A tryptophan sits in a helix of the bacterial oxidative damage protection protein, on a surface where leucines and methionines mix with polar side chains and neighbouring loops. This protein is our target, and the binder is a helical miniprotein of 63 residues.

Target sequence: MPEADPNRLVHCKKLDRELPGLAKPPFPTDLGKFVYENVSKEAWDLWLQESVRYINTYRVDLSSREGTEFMMKQLRIWLGLEEGEQAATAWTPPEE

Starting binder: LSERQMRQLVRAFLDYSREYEEQGGRSPELADVVGWLAHLIAFLAERSPRFARIAREVIRNYQ

Co-folded model of the target and the binder:
Amino acid sequence: MPEADPNRLVHCKKLDRELPGLAKPPFPTDLGKFVYENVSKEAWDLWLQESVRYINTYRVDLSSREGTEFMMKQLRIWLGLEEGEQAATAWTPPEE
Amino acid sequence: LSERQMRQLVRAFLDYSREYEEQGGRSPELADVVGWLAHLIAFLAERSPRFARIAREVIRNYQ
Repeated sequence: MPEADPNRLVHCKKLDRELPGLAKPPFPTDLGKFVYENVSKEAWDLWLQESVRYINTYRVDLSSREGTEFMMKQLRIWLGLEEGEQAATAWTPPEE
Repeated sequence: LSERQMRQLVRAFLDYSREYEEQGGRSPELADVVGWLAHLIAFLAERSPRFARIAREVIRNYQ
């Protein structure tokens, strides 16, 4: 389902290069539009990999509103849409 | 992810998808969560045959 469109290049804000974007927005929201326009498929896959690390590190309860809110906050911080420190993972040093 | 976490992930996706549809697809909060989980599940299923089998099992048994 996470498909790239190799004919549609975006300036990827995470990787700072012109790279293939997603074939369609991942969500039908303003957040999804931002990702579609500003995040490459490659960077999006990095986010998906990072989200697994957060789930493991913090034992996130995805059945709970608190757990899903934590994950969405981490995405917004990762995208630069929300102020705050990115949460530390088990193999990423804490930021000061 | 443990097998329990894998089942929880897929079950959460199905539960939130059902809730999203019940609200007529009008909740931005649910749309974000459902979309993220759909992409994560697809990402994992492509890379782990074990996850793919677990996901199919959970989906098949979902009420």

All structures and binding effects here are computed estimates that await experimental confirmation. Each round makes one or two swaps in the template, meaning the best binder so far.

Round 1 makes G35A and R47Y in the binder's second helix. Gly35 only grazes target Pro26 and Phe27, as Arg47 does target Asp45. Relative to the template, the pair makes the predicted interaction weaker. Ala35 rests against target Phe27, but Tyr47 finds no lasting partner, and binder Trp36 loses contact with target Trp47 and its hydrogen bond to target Ser51. That disturbance may outweigh the added methyl group.

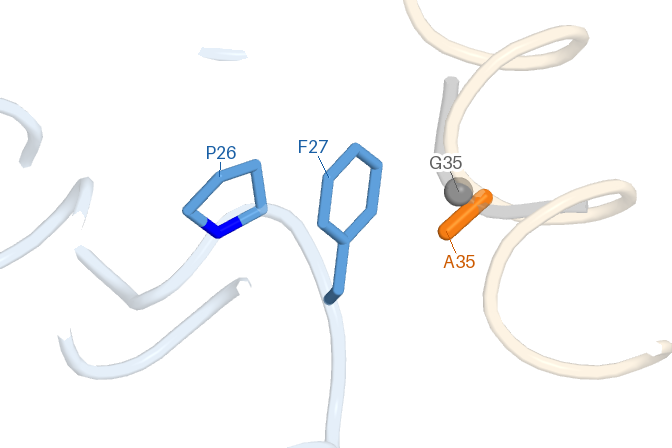
G35A beside target Pro26 and Phe27, with the old side chain gray, the new one orange and target residues blue. Here and below, any dashes link polar atoms that lie close in one sampled model; a bond that most other predictions lack is treated as absent in the text.

Round 2 pairs D32E with W36F. Asp32 hydrogen-bonds to target Thr29 and touches Leu31. Trp36 spreads over target Phe27, Trp47, Ile55, Leu62, Met71 and Met72 and hydrogen-bonds to Ser51. The prediction flags the pair as probably tighter than the template, and both swaps carry forward. Glu32 keeps the Thr29 bond and reaches target Phe27, while Phe36 settles among target Trp47, Leu48, Ser51, Met71 and Met72. Binder Arg47 gains a salt bridge to target Asp45. The smaller, nonpolar ring may fit this greasy patch better, though either swap could be responsible.

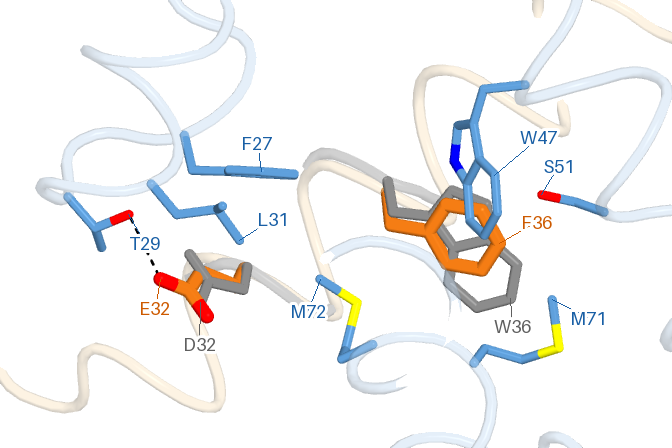
D32E and W36F with target Phe27, Thr29, Leu31, Trp47, Ser51, Met71 and Met72.

Round 3 tries F43V. Phe43 lies across target Asp45, Leu48 and Gln49. Against the target, the modelled variant performs worse than the template. Val43 reaches only Leu48, and binder Arg47 loses its salt bridge. Valine is probably too short to cover the stretch of helix that the ring spans.

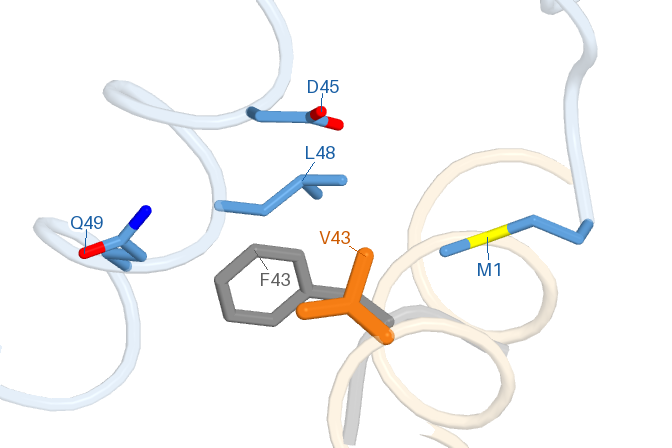
F43V with target Asp45, Leu48 and Gln49.

Round 4 combines Q5M and H39V. Gln5, in the first helix, brushes target Ile55 and Asn56. His39 touches target Pro26 and Leu48 and hydrogen-bonds to Trp44. Evaluated for its predicted effect on binding, the pair is unfavorable. Met5 meets target Ile55, and Val39 contacts target Pro2, Trp44 and Leu48. Valine's side chain cannot accept a hydrogen bond from the tryptophan's ring NH, a plausible cost.

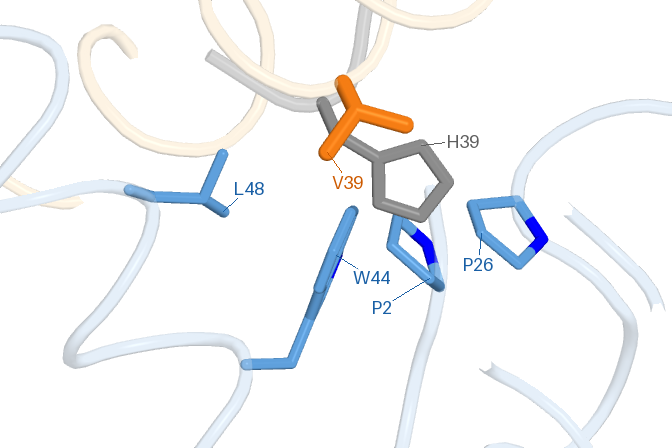
H39V with target Pro2, Pro26, Trp44 and Leu48.

Round 5 makes A12D, where Ala12 sits against the target loop at Leu62 and Ser63. If this swap is introduced, binding is expected to stay about the same, so the template stands. Asp12 hydrogen-bonds to the backbone of target Ser63 but leaves Leu62 and approaches the like charge of target Asp61. Gain and cost may cancel.

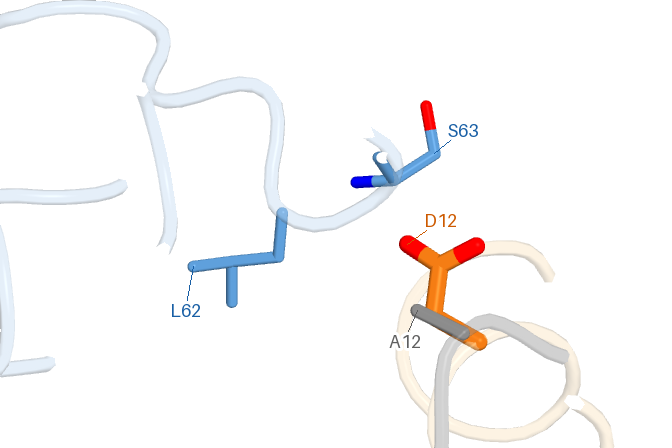
A12D with target Leu62 and Ser63.

Round 6 brings L37H and H39L. Leu37 leans on target Leu62, and His39 holds its bond to target Trp44. Introducing both is predicted to lower binding sharply. His37 bonds to the backbone of target Leu62 and touches Thr68, while Leu39 contacts target Pro2, Pro26, Phe27 and Trp44 without a hydrogen bond. Each position may have lost the chemistry that suits it, nonpolar at 37 and polar at 39.

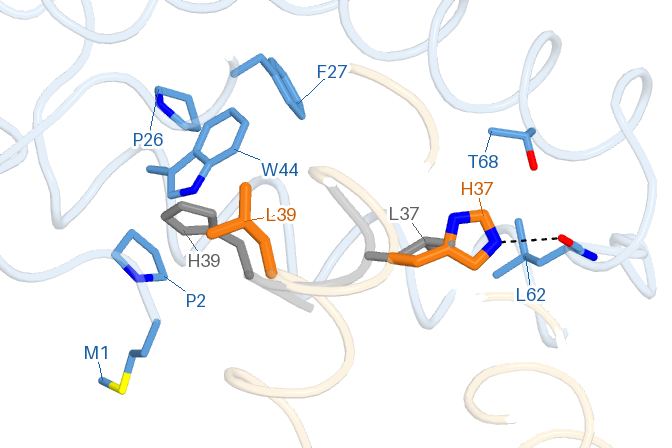
L37H and H39L with target Pro2, Pro26, Phe27, Trp44, Leu62 and Thr68.

Round 7 tests E32P and L40F. Glu32 lies along target Phe27, Thr29 and Leu31, and Leu40 touches target Leu48. Relative to the template, these swaps make the computed interaction weaker. Phe40 extends to target Ser51, Val52, Ile55 and Leu62, but Pro32 keeps only Phe27. Losing the Thr29 hydrogen bond may be the cost, or the new ring may crowd the interface. Notice that broader contact does not guarantee a better design.

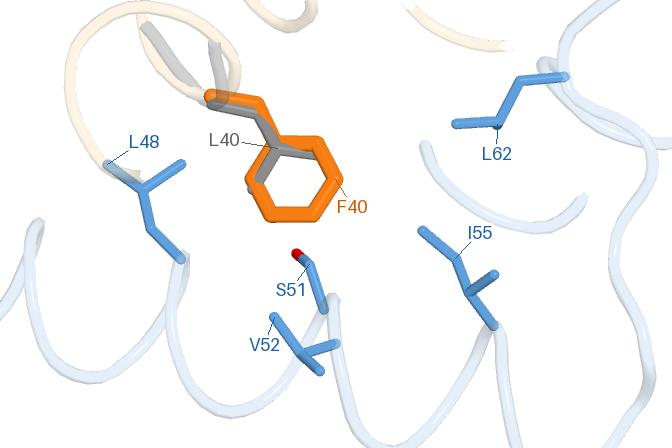
L40F with target Leu48, Ser51, Val52, Ile55 and Leu62.

Round 8 makes L9R in the first helix, where Leu9 rests on target Leu62. The swap is flagged as probably tighter in the prediction, and it joins the template. Arg9 still touches Leu62 and adds a hydrogen bond to target Asn56. Arginine probably does two jobs here, its hydrocarbon stem standing in for leucine while its tip reaches a polar partner.

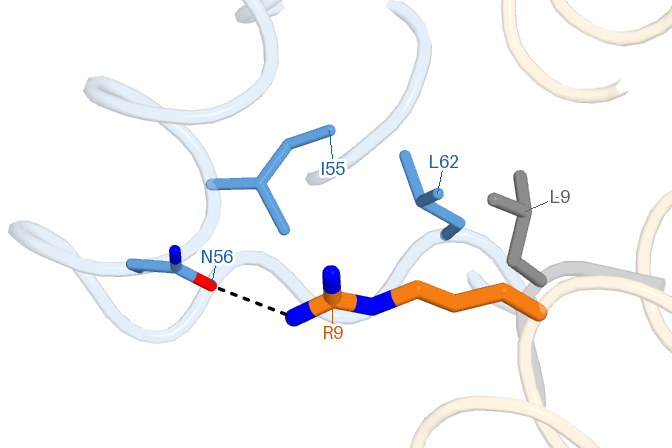
L9R with target Ile55, Asn56 and Leu62.

Round 9 joins A12F to R47Y. Ala12 contacts target Leu62 and Ser63, and Arg47 pairs with target Asp45. Against the target, this variant is predicted to perform far worse than the template. Phe12 touches the same loop residues, but binder Arg9 comes off target Leu62, and Tyr47 makes no stable contact. Bulk beside the loop and the missing salt bridge could both contribute.

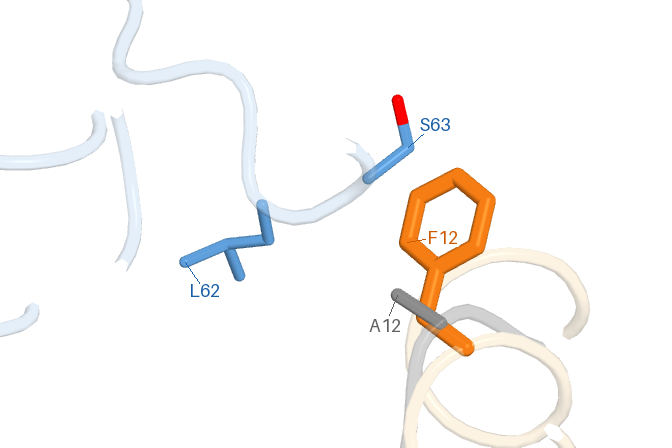
A12F with target Leu62 and Ser63.

Round 10 makes E32D and H39D. Glu32 and His39 hydrogen-bond to target Thr29 and Trp44, respectively. When the effect on binding is computed, the call is neutral, and the template is unchanged. Both aspartates give up some packing yet preserve those bonds. Set beside valine and leucine at 39, this suggests that bonding to target Trp44 matters more than the histidine ring itself.

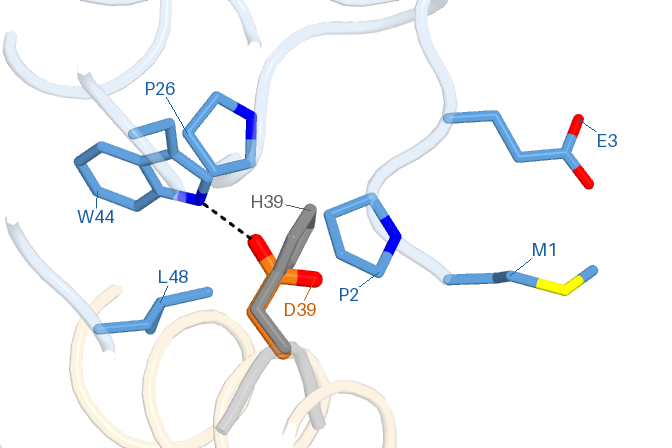
H39D with target Pro2, Glu3, Pro26, Trp44 and Leu48.

Round 11 tries Y16H and Y20F. Tyr16 bonds to the target backbone at Ser63 and Ser64 and touches Thr68, while Tyr20 hardly reaches target Pro28. If both swaps are introduced, binding is predicted to improve, and this becomes the template. His16 bonds to the backbone of target Leu62 and keeps Thr68, whereas Phe20 has no persistent target contact. The shorter histidine may suit the loop better, but the contacts do not settle which swap helps.

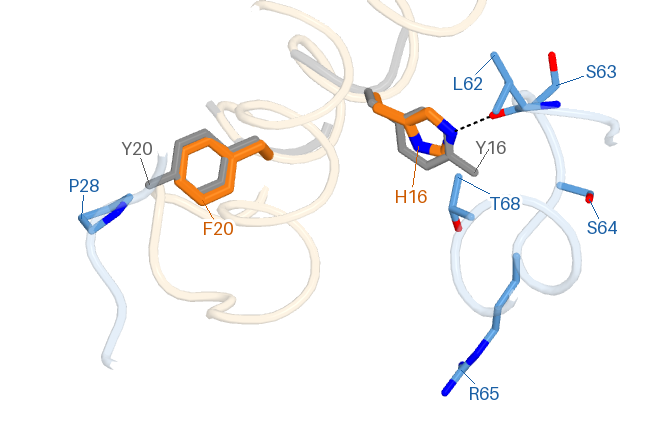
Y16H and Y20F with target Pro28, Leu62, Ser63, Ser64 and Thr68.

Round 12 combines A12S and L37W. Ala12 and Leu37 both touch target Leu62, and the alanine also meets target Ser63. Introducing the pair is expected to lower binding greatly. Ser12 retains only Ser63, Trp37 stays on Leu62, and binder Arg9 loses its contact with that leucine. The large indole may disrupt how the binder gathers around it.

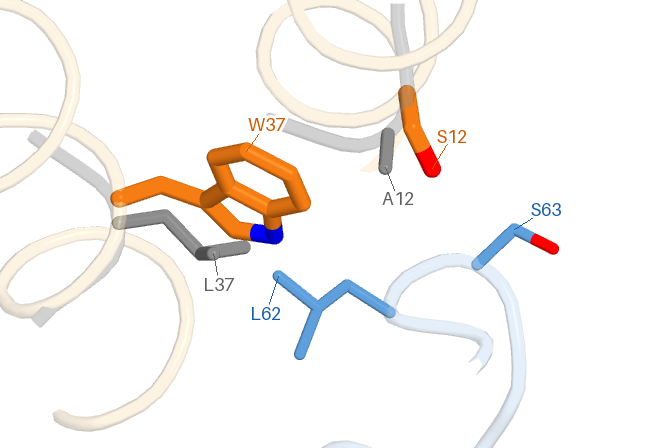
A12S and L37W with target Leu62 and Ser63.

Round 13 brings R9E and L40I. Arg9 engages target Asn56 and Leu62, while Leu40 now only skims the target around Leu48 and Val52. Relative to the template, the swaps make the modelled interaction weaker. Glu9 loses the Asn56 bond and scarcely touches the target. Ile40 contacts target Leu48, which binder Phe36 lets go. Given round 8, removing the arginine probably explains at least part of the loss.

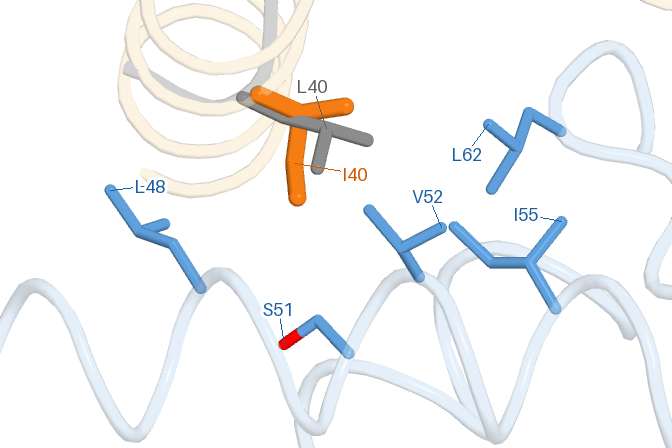
L40I with target Leu48, Ser51, Val52, Ile55 and Leu62.

Round 14 makes H16M and E32H. His16 bonds to the backbone of target Leu62, and Glu32 to target Thr29. The prediction flags this pair as probably much looser than the template. His32 keeps the glutamate's contacts and adds target Met72. Met16 touches only target Ser63, and binder Arg9 loses its bond to target Asn56. The lost bonds point toward position 16, although removing the negative charge at 32 may also matter.

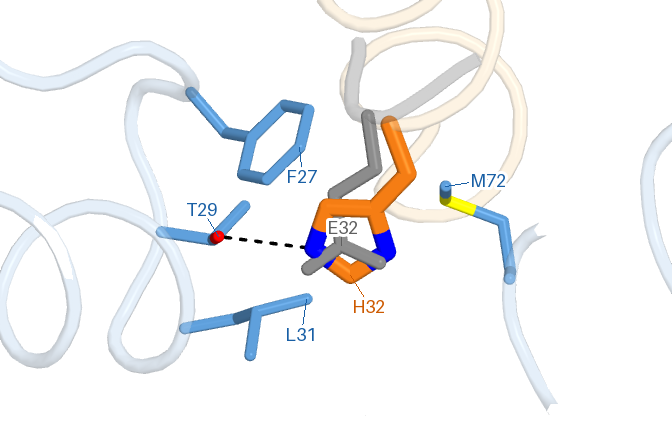
E32H with target Phe27, Thr29, Leu31 and Met72.

Round 15 tests L40P and F43R. Leu40 makes only light contact, while Phe43 covers target Asp45, Leu48 and Gln49. Against the target, the computed variant performs far worse than the template. No reliable bound arrangement emerges, so there are no new contacts to interpret. Proline lacks the backbone NH needed in mid-helix and may distort the second helix, on top of the loss of the ring at 43.

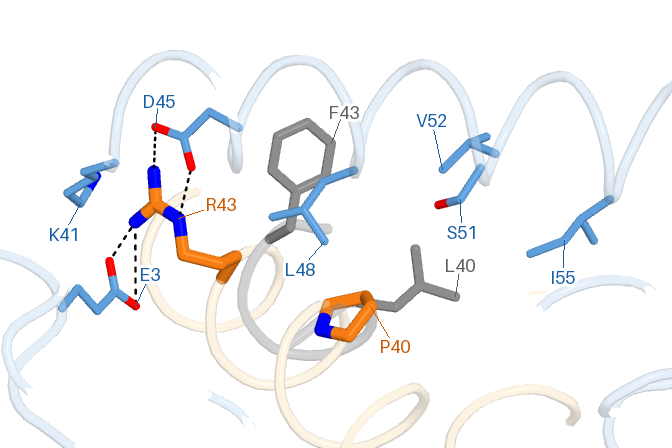
L40P and F43R with target Asp45, Leu48, Ser51, Val52 and Ile55.

Round 16 pairs A12S with F36S. Ala12 adjoins target Leu62 and Ser63, and Phe36 occupies the patch around target Trp47. Evaluated for predicted binding, the pair is strongly unfavorable. Again the binder cannot be placed with confidence. A small, polar serine at 36 would likely leave that patch unfilled, though A12S also appears in round 12's large loss and may share the blame.

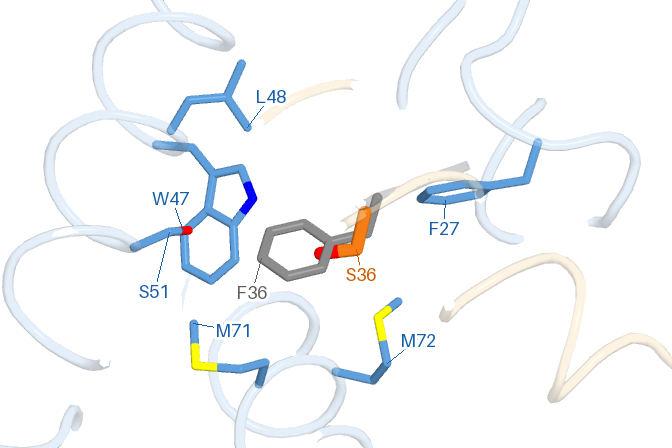
F36S laid onto the template's pose, with target Phe27, Trp47, Leu48, Ser51, Met71 and Met72.

Round 17 makes R9Y and L37Y. Arg9 bonds to target Asn56, and both old residues touch target Leu62. If these swaps are introduced, binding is expected to weaken. Tyr9 lies against target Ile55 and Leu62 without the Asn56 bond. Tyr37 bonds to the Leu62 backbone as binder His16 ceases to, so the new bond may merely replace an existing one.

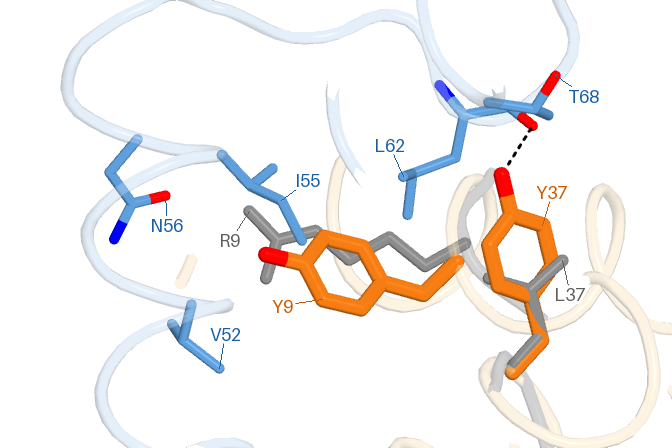
R9Y and L37Y with target Ile55, Asn56, Leu62 and Thr68.

The best design overall is the template from round 11, carrying L9R, Y16H, Y20F, D32E and W36F. It is predicted to bind far better than the starting design, with a confidently modelled interface.

Final binder: LSERQMRQRVRAFLDHSREFEEQGGRSPELAEVVGFLAHLIAFLAERSPRFARIAREVIRNYQ

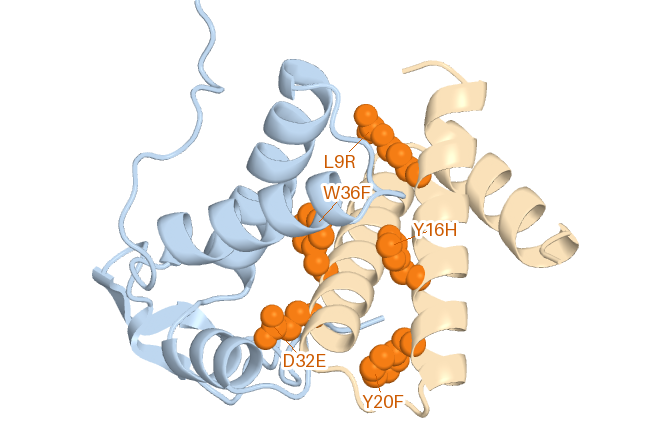
The final complex, with the target pale blue, the binder pale orange and side chains that differ from the start as orange spheres.

The predictions favor a nonpolar centre bordered by specific polar contacts. On the binder's second helix, that means phenylalanine at 36 against target Trp47, Leu48, Met71 and Met72, another at 43 across the target helix, and leucine at 37 on target Leu62. Around these, they favor an acidic residue at 32 for target Thr29, a hydrogen-bond acceptor such as histidine or aspartate at 39 for target Trp44, and arginine at 47 for target Asp45. On the first helix, they favor arginine at 9 reaching target Asn56, histidine at 16 bonding to the target's loop backbone, and alanine at 12, where aspartate is tolerated.

The clearest preferences are for binder Arg9 and Phe43, each isolated by a single swap, while the others rest largely on paired swaps. With that caution, the predictions argue against rings at 12 or 37, purely nonpolar side chains at 16 or 39, small residues at 36 or 43, tyrosine at 47, and proline in the second helix.